# Reviewing a minibinder against a Chloroflexota NUDIX hydrolase

The binder covered a largely helical surface of a NUDIX hydrolase from Chloroflexota, where aromatic and aliphatic side chains lay among charged ones. It was a 75-residue minibinder that presented two helices and their connecting loop.

Target sequence: MGEQVPDLLRWARQLFTISQAGLTYCKNEFDLERYQQLKEMAAEMLASHSSESKEAVLQSFSMQAGYATPKIDVRGAIIRDGKILLIQEQSDGRWAMPGGWADIGDFPAETVTREVWEESGFKVHVDKVIAVYDANHVAPLEFYHAYKLIFQCSITGGQPQTSNETLAVGFFNLNELPPLSRTRTDQVMLEEVFAHYQDPKRPTAFN

Starting binder: HRKLRADDFTDQELRNMEDLRDSTIEFRDLLREKFANNDFADENQKAFARKALKAVEELAEREDELVREMEEAKQ

Computed backbone of the complex, before any changes:
């Protein structure tokens, strides 16, 4: 399947990679113009293979810097007494599992532990991976290709505490969920989380 | 355009430019091979490849000049 990728698509991806690197590293205005033209060429070719316009593809490109790889989003899933730990995001007033983008240099479990602590006040141990999803398939992101890694965590200490980015912390039943921040956490993800807590032998879900 | 000096860029910036040049050359050579073998599915693909090849040939030449200037400044 992947080995049958059309040459035009492969070339467009290579042109995008070159153009983005040039736009990131180059300082000369004439060279920057040439790299911008290369990026537009790549977008034109990608648009010819989809229903997306050239401008929509270019907008998608502008949200990426450097070498294009999927971004990694990590989430901590904590169930206590049949309820999932959620935090209320200041940015949209909606609820999600604690987590965020991984940074370069982080081990996955360290990122999850830090995000849970910073956003909820709880200290946790990371037990296993519940799921690895393509974010655009489960909860489409407008501008990023990302993978979501959902980790099962157990509380080892701490107490509920908000942060500058978190309005509230709470535990919720699956059938009485608050308004979700769907790009960060949706119903499908939470159903998989609860399935894992009901059956500890359930294998990691992925797509 | 003034002459590039060693303190105008970092070692990492030089390595990044070297990597960019190498990537551009690799793609240039791939397209050159496609033309040498006339290995195209249709005329639209060939027309795009011609436009892309011209662009990356110019960039590869310019990138090589810049990398050489950076390397000379570091000597």
């Amino acid at each position: 399947m992947g080995e049958q990728v059309p040459d035009l698509l492969r070339w467009a991806r290579q042109l995008f990679t070159i153009s983005q690197a040039g736009l990131t590293y180059c300082k000369n205005e004439f060279d920057l113009e040439r790299y911008q033209q290369l990026k537009e060429m790549a977008a034109e070719m990608l648009a010819s293979h989809s229903s997306e316009s050239k401008e929509a593809v270019l907008q998608s490109f502008s949200m990426q810097a450097g070498y294009a790889t999927p971004k990694i989003d990590v989430r901590g899933a904590i169930i206590r007494d049949g309820k999932i730990l959620l935090i209320q995001e200041q940015s949209d007033g909606r609820w999600a599992m604690p987590g965020g983008w991984a940074d370069i240099g982080d081990f996955p479990a360290e990122t999850v532990t830090r995000e849970v602590w910073e956003e909820s006040g709880f200290k946790v141990h990371v037990d296993k991976v519940i799921a690895v999803y393509d974010a655009n398939h489960v909860a489409p992101l407008e501008f990023y290709h990302a993978y979501k890694l959902i980790f099962q965590c157990s509380i080892t200490g701490g107490q509920p505490q908000t942060s500058n980015e978190t309005l509230a912390v709470g535990f919720f039943n699956l059938n009485e969920l608050p308004p979700l921040s769907r790009t960060r956490t949706d119903q499908v993800m939470l159903e998989e989380v609860f399935a894992h807590y009901q059956d500890p032998k359930r294998p990691t879900a992925f797509n | 355009h003034r002459k590039l000096r060693a303190d105008d860029f970092t070692d990492q910036e030089l390595r990044n430019m070297e990597d960019l040049r190498d990537s551009t050359i690799e793609f240039r050579d791939l397209l050159r091979e496609k033309f040498a073998n006339n290995d195209f599915a249709d005329e639209n693909q060939k027309a795009f490849a011609r436009k892309a090849l011209k662009a990356v040939e110019e960039l590869a030449e310019r990138e090589d000049e810049l990398v050489r200037e950076m390397e000379e400044a570091k000597q």

All structures and binding outcomes here were computed, and none was measured. Each variant was built on and compared with the template, the best design up to that point. Mutated residues belong to the binder, and the residues they touched belong to the target.

## Glutamate in place of Leu20, tryptophan in place of Gln45

Leu20, in the first helix, lay against Ile18, Ala21 and Tyr35, while Gln45, in the second, touched Trp11. The variant was predicted to bind far less tightly than the template. It had no reliable pose. Burying a charge or crowding Trp11 could each have been responsible.

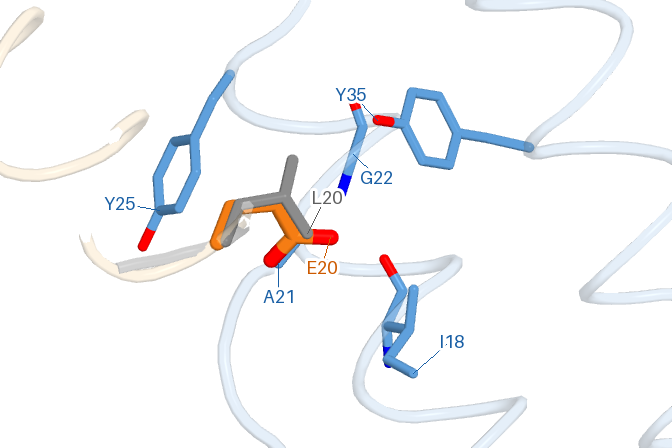
Glutamate in place of Leu20, overlaid on the template's pose near Ile18, Ala21 and Tyr35, with the old side chain gray, the new one orange and target residues blue. Each close-up shows one of several predicted models, with close polar atoms joined by dashes; the text follows the consensus of the predictions, so the two can differ.

## Tyrosine in place of Phe27

Phe27, in the first helix, nestled among Trp11, Gln14, Leu15 and Ile18. With tyrosine there, predicted affinity slipped. The hydroxyl formed a hydrogen bond with Trp11's backbone, but the binder shifted, losing contacts with Met41 and Leu15 from its second helix while gaining one with Leu38. Accommodating the hydroxyl probably cost more than the bond returned.

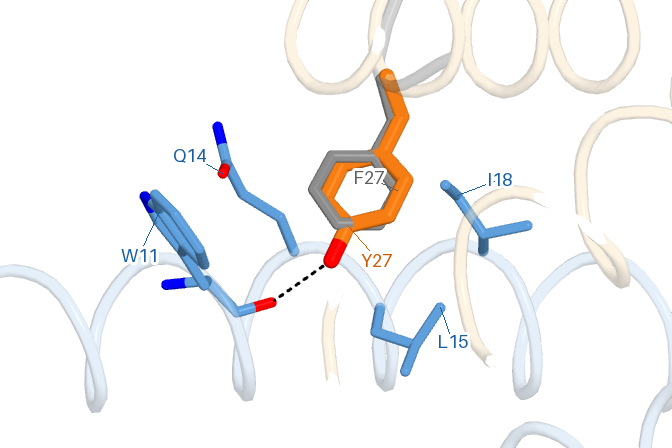
Tyrosine in place of Phe27 beside Trp11, Gln14, Leu15 and Ile18, with the old binder overlaid on the new pose.

## Glutamine in place of Leu20, glutamate in place of Gln45

Leu20 again gave up its seat on Ile18, Ala21 and Tyr35, and Gln45 its place beside Trp11. Against the template, the pair lowered computed affinity. No dependable pose emerged, though a polar amide plausibly suited the leucine's nonpolar surroundings poorly.

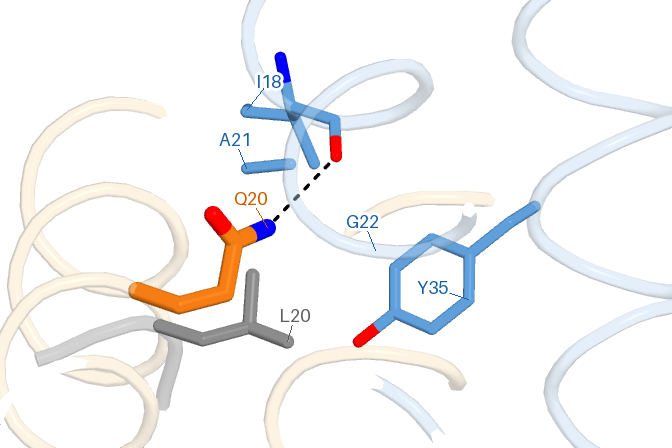
Glutamine in place of Leu20, near Ile18, Ala21, Gly22 and Tyr35.

## Methionine in place of Leu20

This mutation kept the residue facing Ile18, Ala21 and Tyr35 nonpolar. The variant was expected to bind less tightly. Methionine traded Ile18 for Gly22 and the pose moved, suggesting that leucine's branched shape mattered as well as its hydrophobicity.

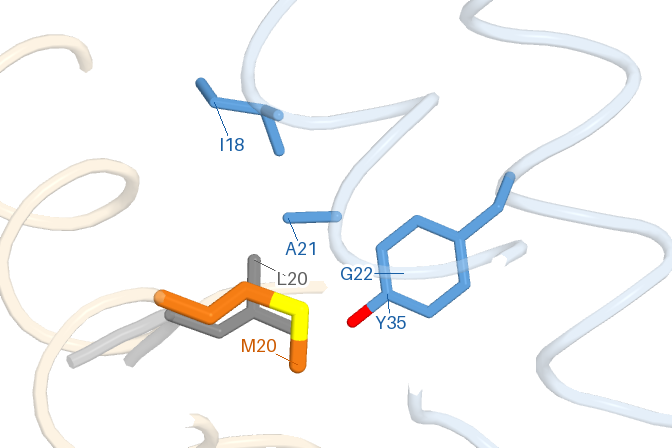
Methionine in place of Leu20, among Ile18, Ala21, Gly22 and Tyr35.

## Leucine in place of Phe48

Phe48, in the second helix, rested on Leu15, Met41 and Met45. With leucine there, predicted affinity climbed sharply, and this variant became the template. Leucine touched Glu44 and Met45. The binder's Asn44 gained a hydrogen bond to Ser48 and its Ala55 reached Met41, although its Arg62 neared the like-charged Arg34. The smaller side chain may have let the helix settle better.

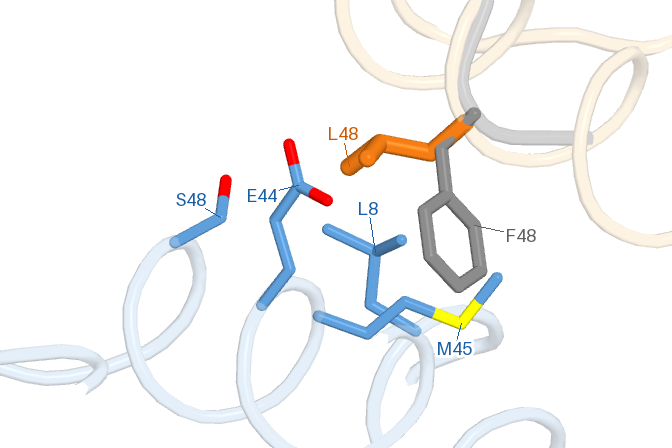
Leucine in place of Phe48 near Leu8, Glu44, Met45 and Ser48, with the old binder overlaid on the new pose.

## Arginine in place of Lys34

Lys34, in the first helix, formed a salt bridge with Asp7 and leaned on Trp11, close to the positive Arg10. Relative to the template, arginine kept modelled affinity at baseline. It reproduced all these interactions, so either long, positive side chain apparently served.

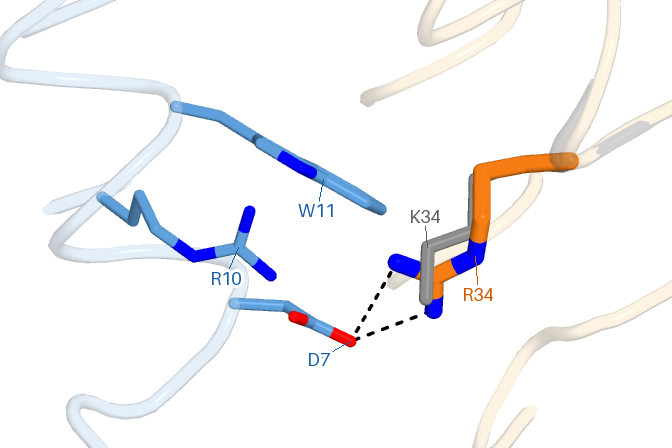
Arginine in place of Lys34, beside Asp7, Arg10 and Trp11.

## Aspartate in place of Gln45

In this template, Gln45 touched both Leu8 and Trp11. The variant was predicted to bind about as well as the template. The shorter aspartate kept only Leu8, which the binder's Leu48 also reached, and the hydrogen bond to Ser48 disappeared. The lost contacts seemed to be minor or compensated.

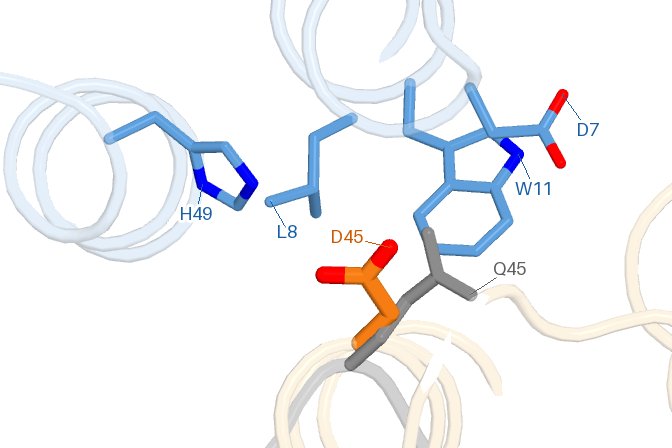
Aspartate in place of Gln45, near Asp7, Leu8, Trp11 and His49.

## Glutamate in place of Gln45

This mutation added charge while keeping the length of the residue against Leu8 and Trp11. Computed affinity was preserved. Glutamate held both contacts despite approaching the negative Asp7. That tolerance hinted that glutamine in place of Leu20 had caused the earlier pair's decline, though the template had since changed.

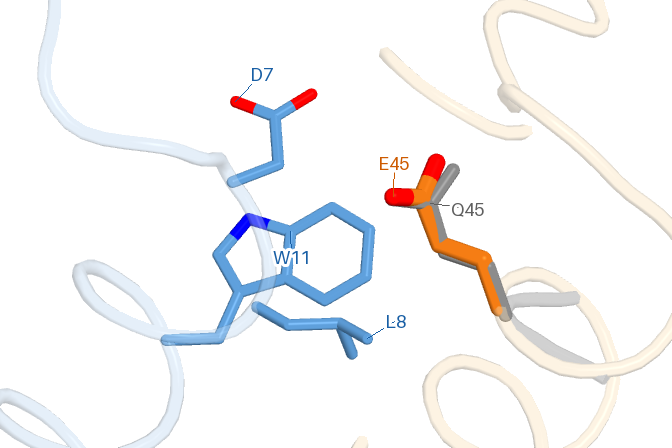
Glutamate in place of Gln45, beside Asp7, Leu8 and Trp11.

## Valine in place of Glu13, leucine in place of Ala49

Glu13, in the first helix, only grazed Lys27, while Ala49, in the second, sat against Trp11. Together the mutations lowered predicted affinity steeply, and no trustworthy pose remained. Leucine may have crowded Trp11, but valine also removed a charge and favors helices less, so the cause stayed unresolved.

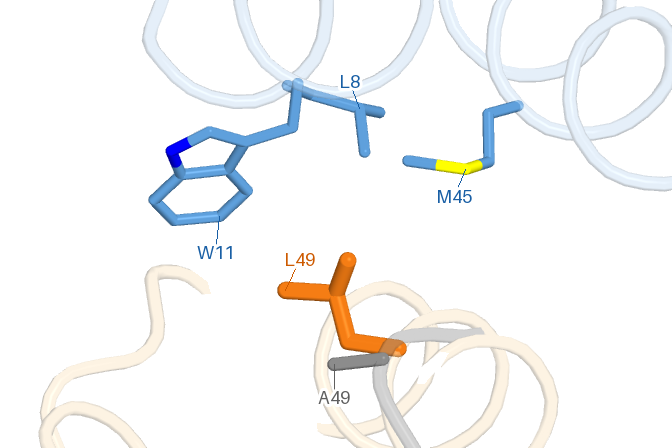
Leucine in place of Ala49, near Leu8, Trp11 and Met45.

## Leucine in place of Thr24, glycine in place of Glu65

Thr24, in the first helix, just brushed Ile18, and Glu65, in the second, had no lasting target contact. The variant was expected to bind more tightly and became the template. Leu24 packed against Ile18 and Tyr35, while Gly65 stayed out of contact. The binder's Leu20 moved from Ile18 to Gly22, its Ser23 reached Ile18, and its Met17 met Tyr25. Fuller nonpolar packing was a plausible reason, but neither mutation was tested alone.

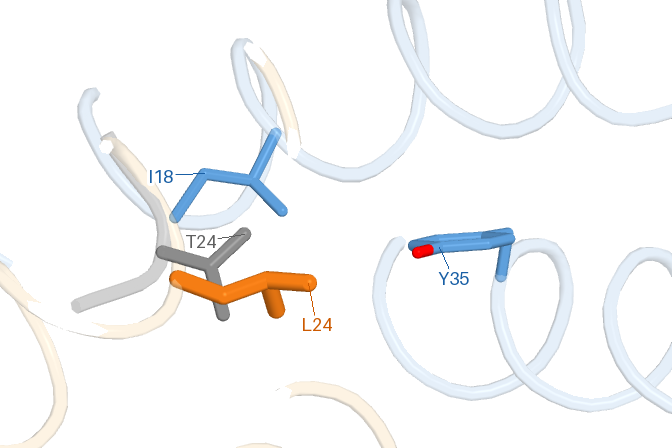
Leucine in place of Thr24, against Ile18 and Tyr35.

## Isoleucine in place of Phe40

Phe40, in the binder's loop, lay on Trp11. With isoleucine there, modelled affinity held steady. Isoleucine still touched Trp11, although the binder's Gln45 no longer did. Nonpolar cover appeared sufficient without an aromatic ring.

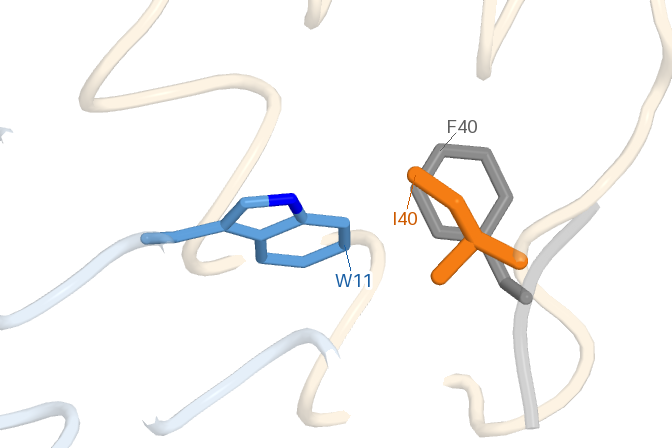
Isoleucine in place of Phe40, beside Trp11.

## Histidine in place of Asn44

Asn44, in the second helix, made only glancing contact with Ser48 in this template. Histidine left predicted affinity at baseline. It formed a hydrogen bond to Ser48, but such a bond at the interface's edge probably gained little over bonding with water.

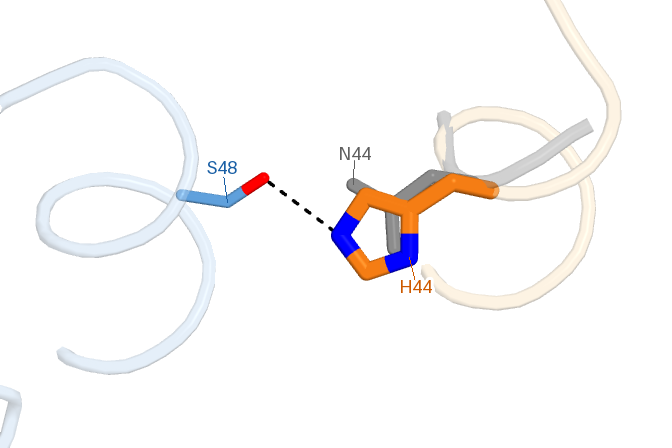
Histidine in place of Asn44, beside Ser48.

## Valine in place of Glu13, isoleucine in place of Asn16

Glu13 now formed a salt bridge with Lys27, and nearby Asn16 rested on Tyr25. The variant was predicted to bind far less tightly. Valine made no lasting contact. Isoleucine kept Tyr25 and reached Phe143 and Tyr144, but the binder's Met17 lost Tyr25 and its Arg62 lost Phe30. The missing salt bridge or two β-branched residues in one helix could have been responsible, but neither mutation was isolated.

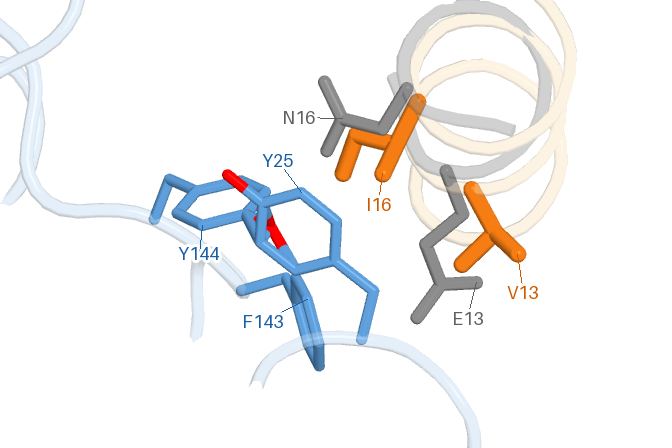
Valine in place of Glu13 and isoleucine in place of Asn16 near Tyr25, Phe143 and Tyr144, with the old binder overlaid on the new pose.

## Serine in place of Leu20

Leu20 now covered Ala21, Gly22 and Tyr35. With serine there, computed affinity fell sharply. Serine scarcely reached Tyr35, and the binder's Met17 lost Tyr25. The small, polar side chain probably left this patch unfilled, consistent with a need for leucine's shape and nonpolar bulk.

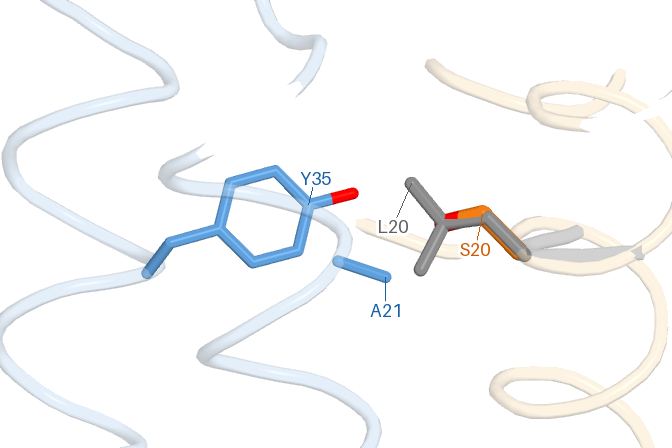
Serine in place of Leu20 near Ala21 and Tyr35, with the old binder overlaid on the new pose.

## Histidine in place of Lys51

Lys51, in the second helix, lay along Met41 and formed a salt bridge with Glu44. Against the template, histidine kept expected affinity about level. It retained Met41 but lost the bridge, which therefore seemed dispensable.

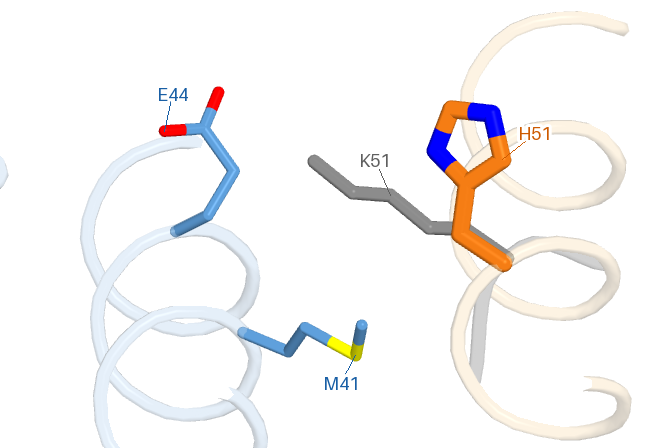
Histidine in place of Lys51, beside Met41 and Glu44.

## Aspartate in place of Asn16, aspartate in place of Gln45

Asn16 touched Tyr25, and Gln45 touched Trp11. The variant was predicted to bind about as well as the template. Asp16 stayed on Tyr25 and Asp45 switched to Leu8, suggesting that both positions tolerated negative charge.

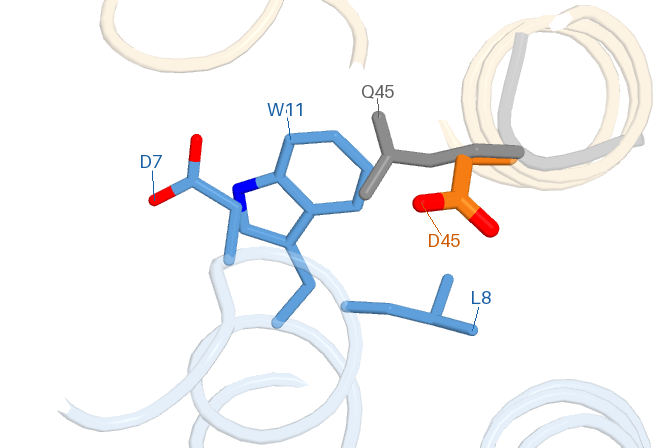
Aspartate in place of Gln45, near Asp7, Leu8 and Trp11.

## The resulting design and the target's preferences

The best design carried leucine in place of Thr24, leucine in place of Phe48 and glycine in place of Glu65. It had a confidently modelled interface and was predicted to bind far more tightly than the starting binder.

Final binder: HRKLRADDFTDQELRNMEDLRDSLIEFRDLLREKFANNDFADENQKALARKALKAVEELAEREDGLVREMEEAKQ

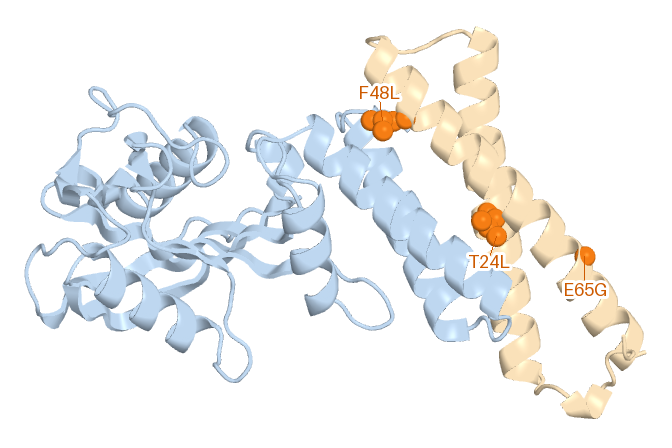
The final complex, with the target pale blue, the binder pale orange and side chains that differ from the start as orange spheres.

The predictions favored well-fitted nonpolar side chains at two regions. Around the target's Ile18, Ala21 and Tyr35, they favored leucine at binder position 20 and, less certainly, at 24. Around the target's Trp11, they favored phenylalanine at 27, accepted phenylalanine or isoleucine at 40, and allowed lysine or arginine at 34 to pair with Asp7. The binder's Leu30, Leu31 and Leu59 added nonpolar contacts but were never varied. Beside the target's Met45, leucine at 48 was strongly preferred to phenylalanine.

Binder positions 44, 45 and 51 tolerated several polar side chains without predicted gain. The predictions argued against polar residues or methionine at 20 and a hydroxyl at 27. They also favored keeping the binder's Glu13 opposite Lys27, its Ala49 small and its Asn16 polar, although those cautions rested on paired mutations.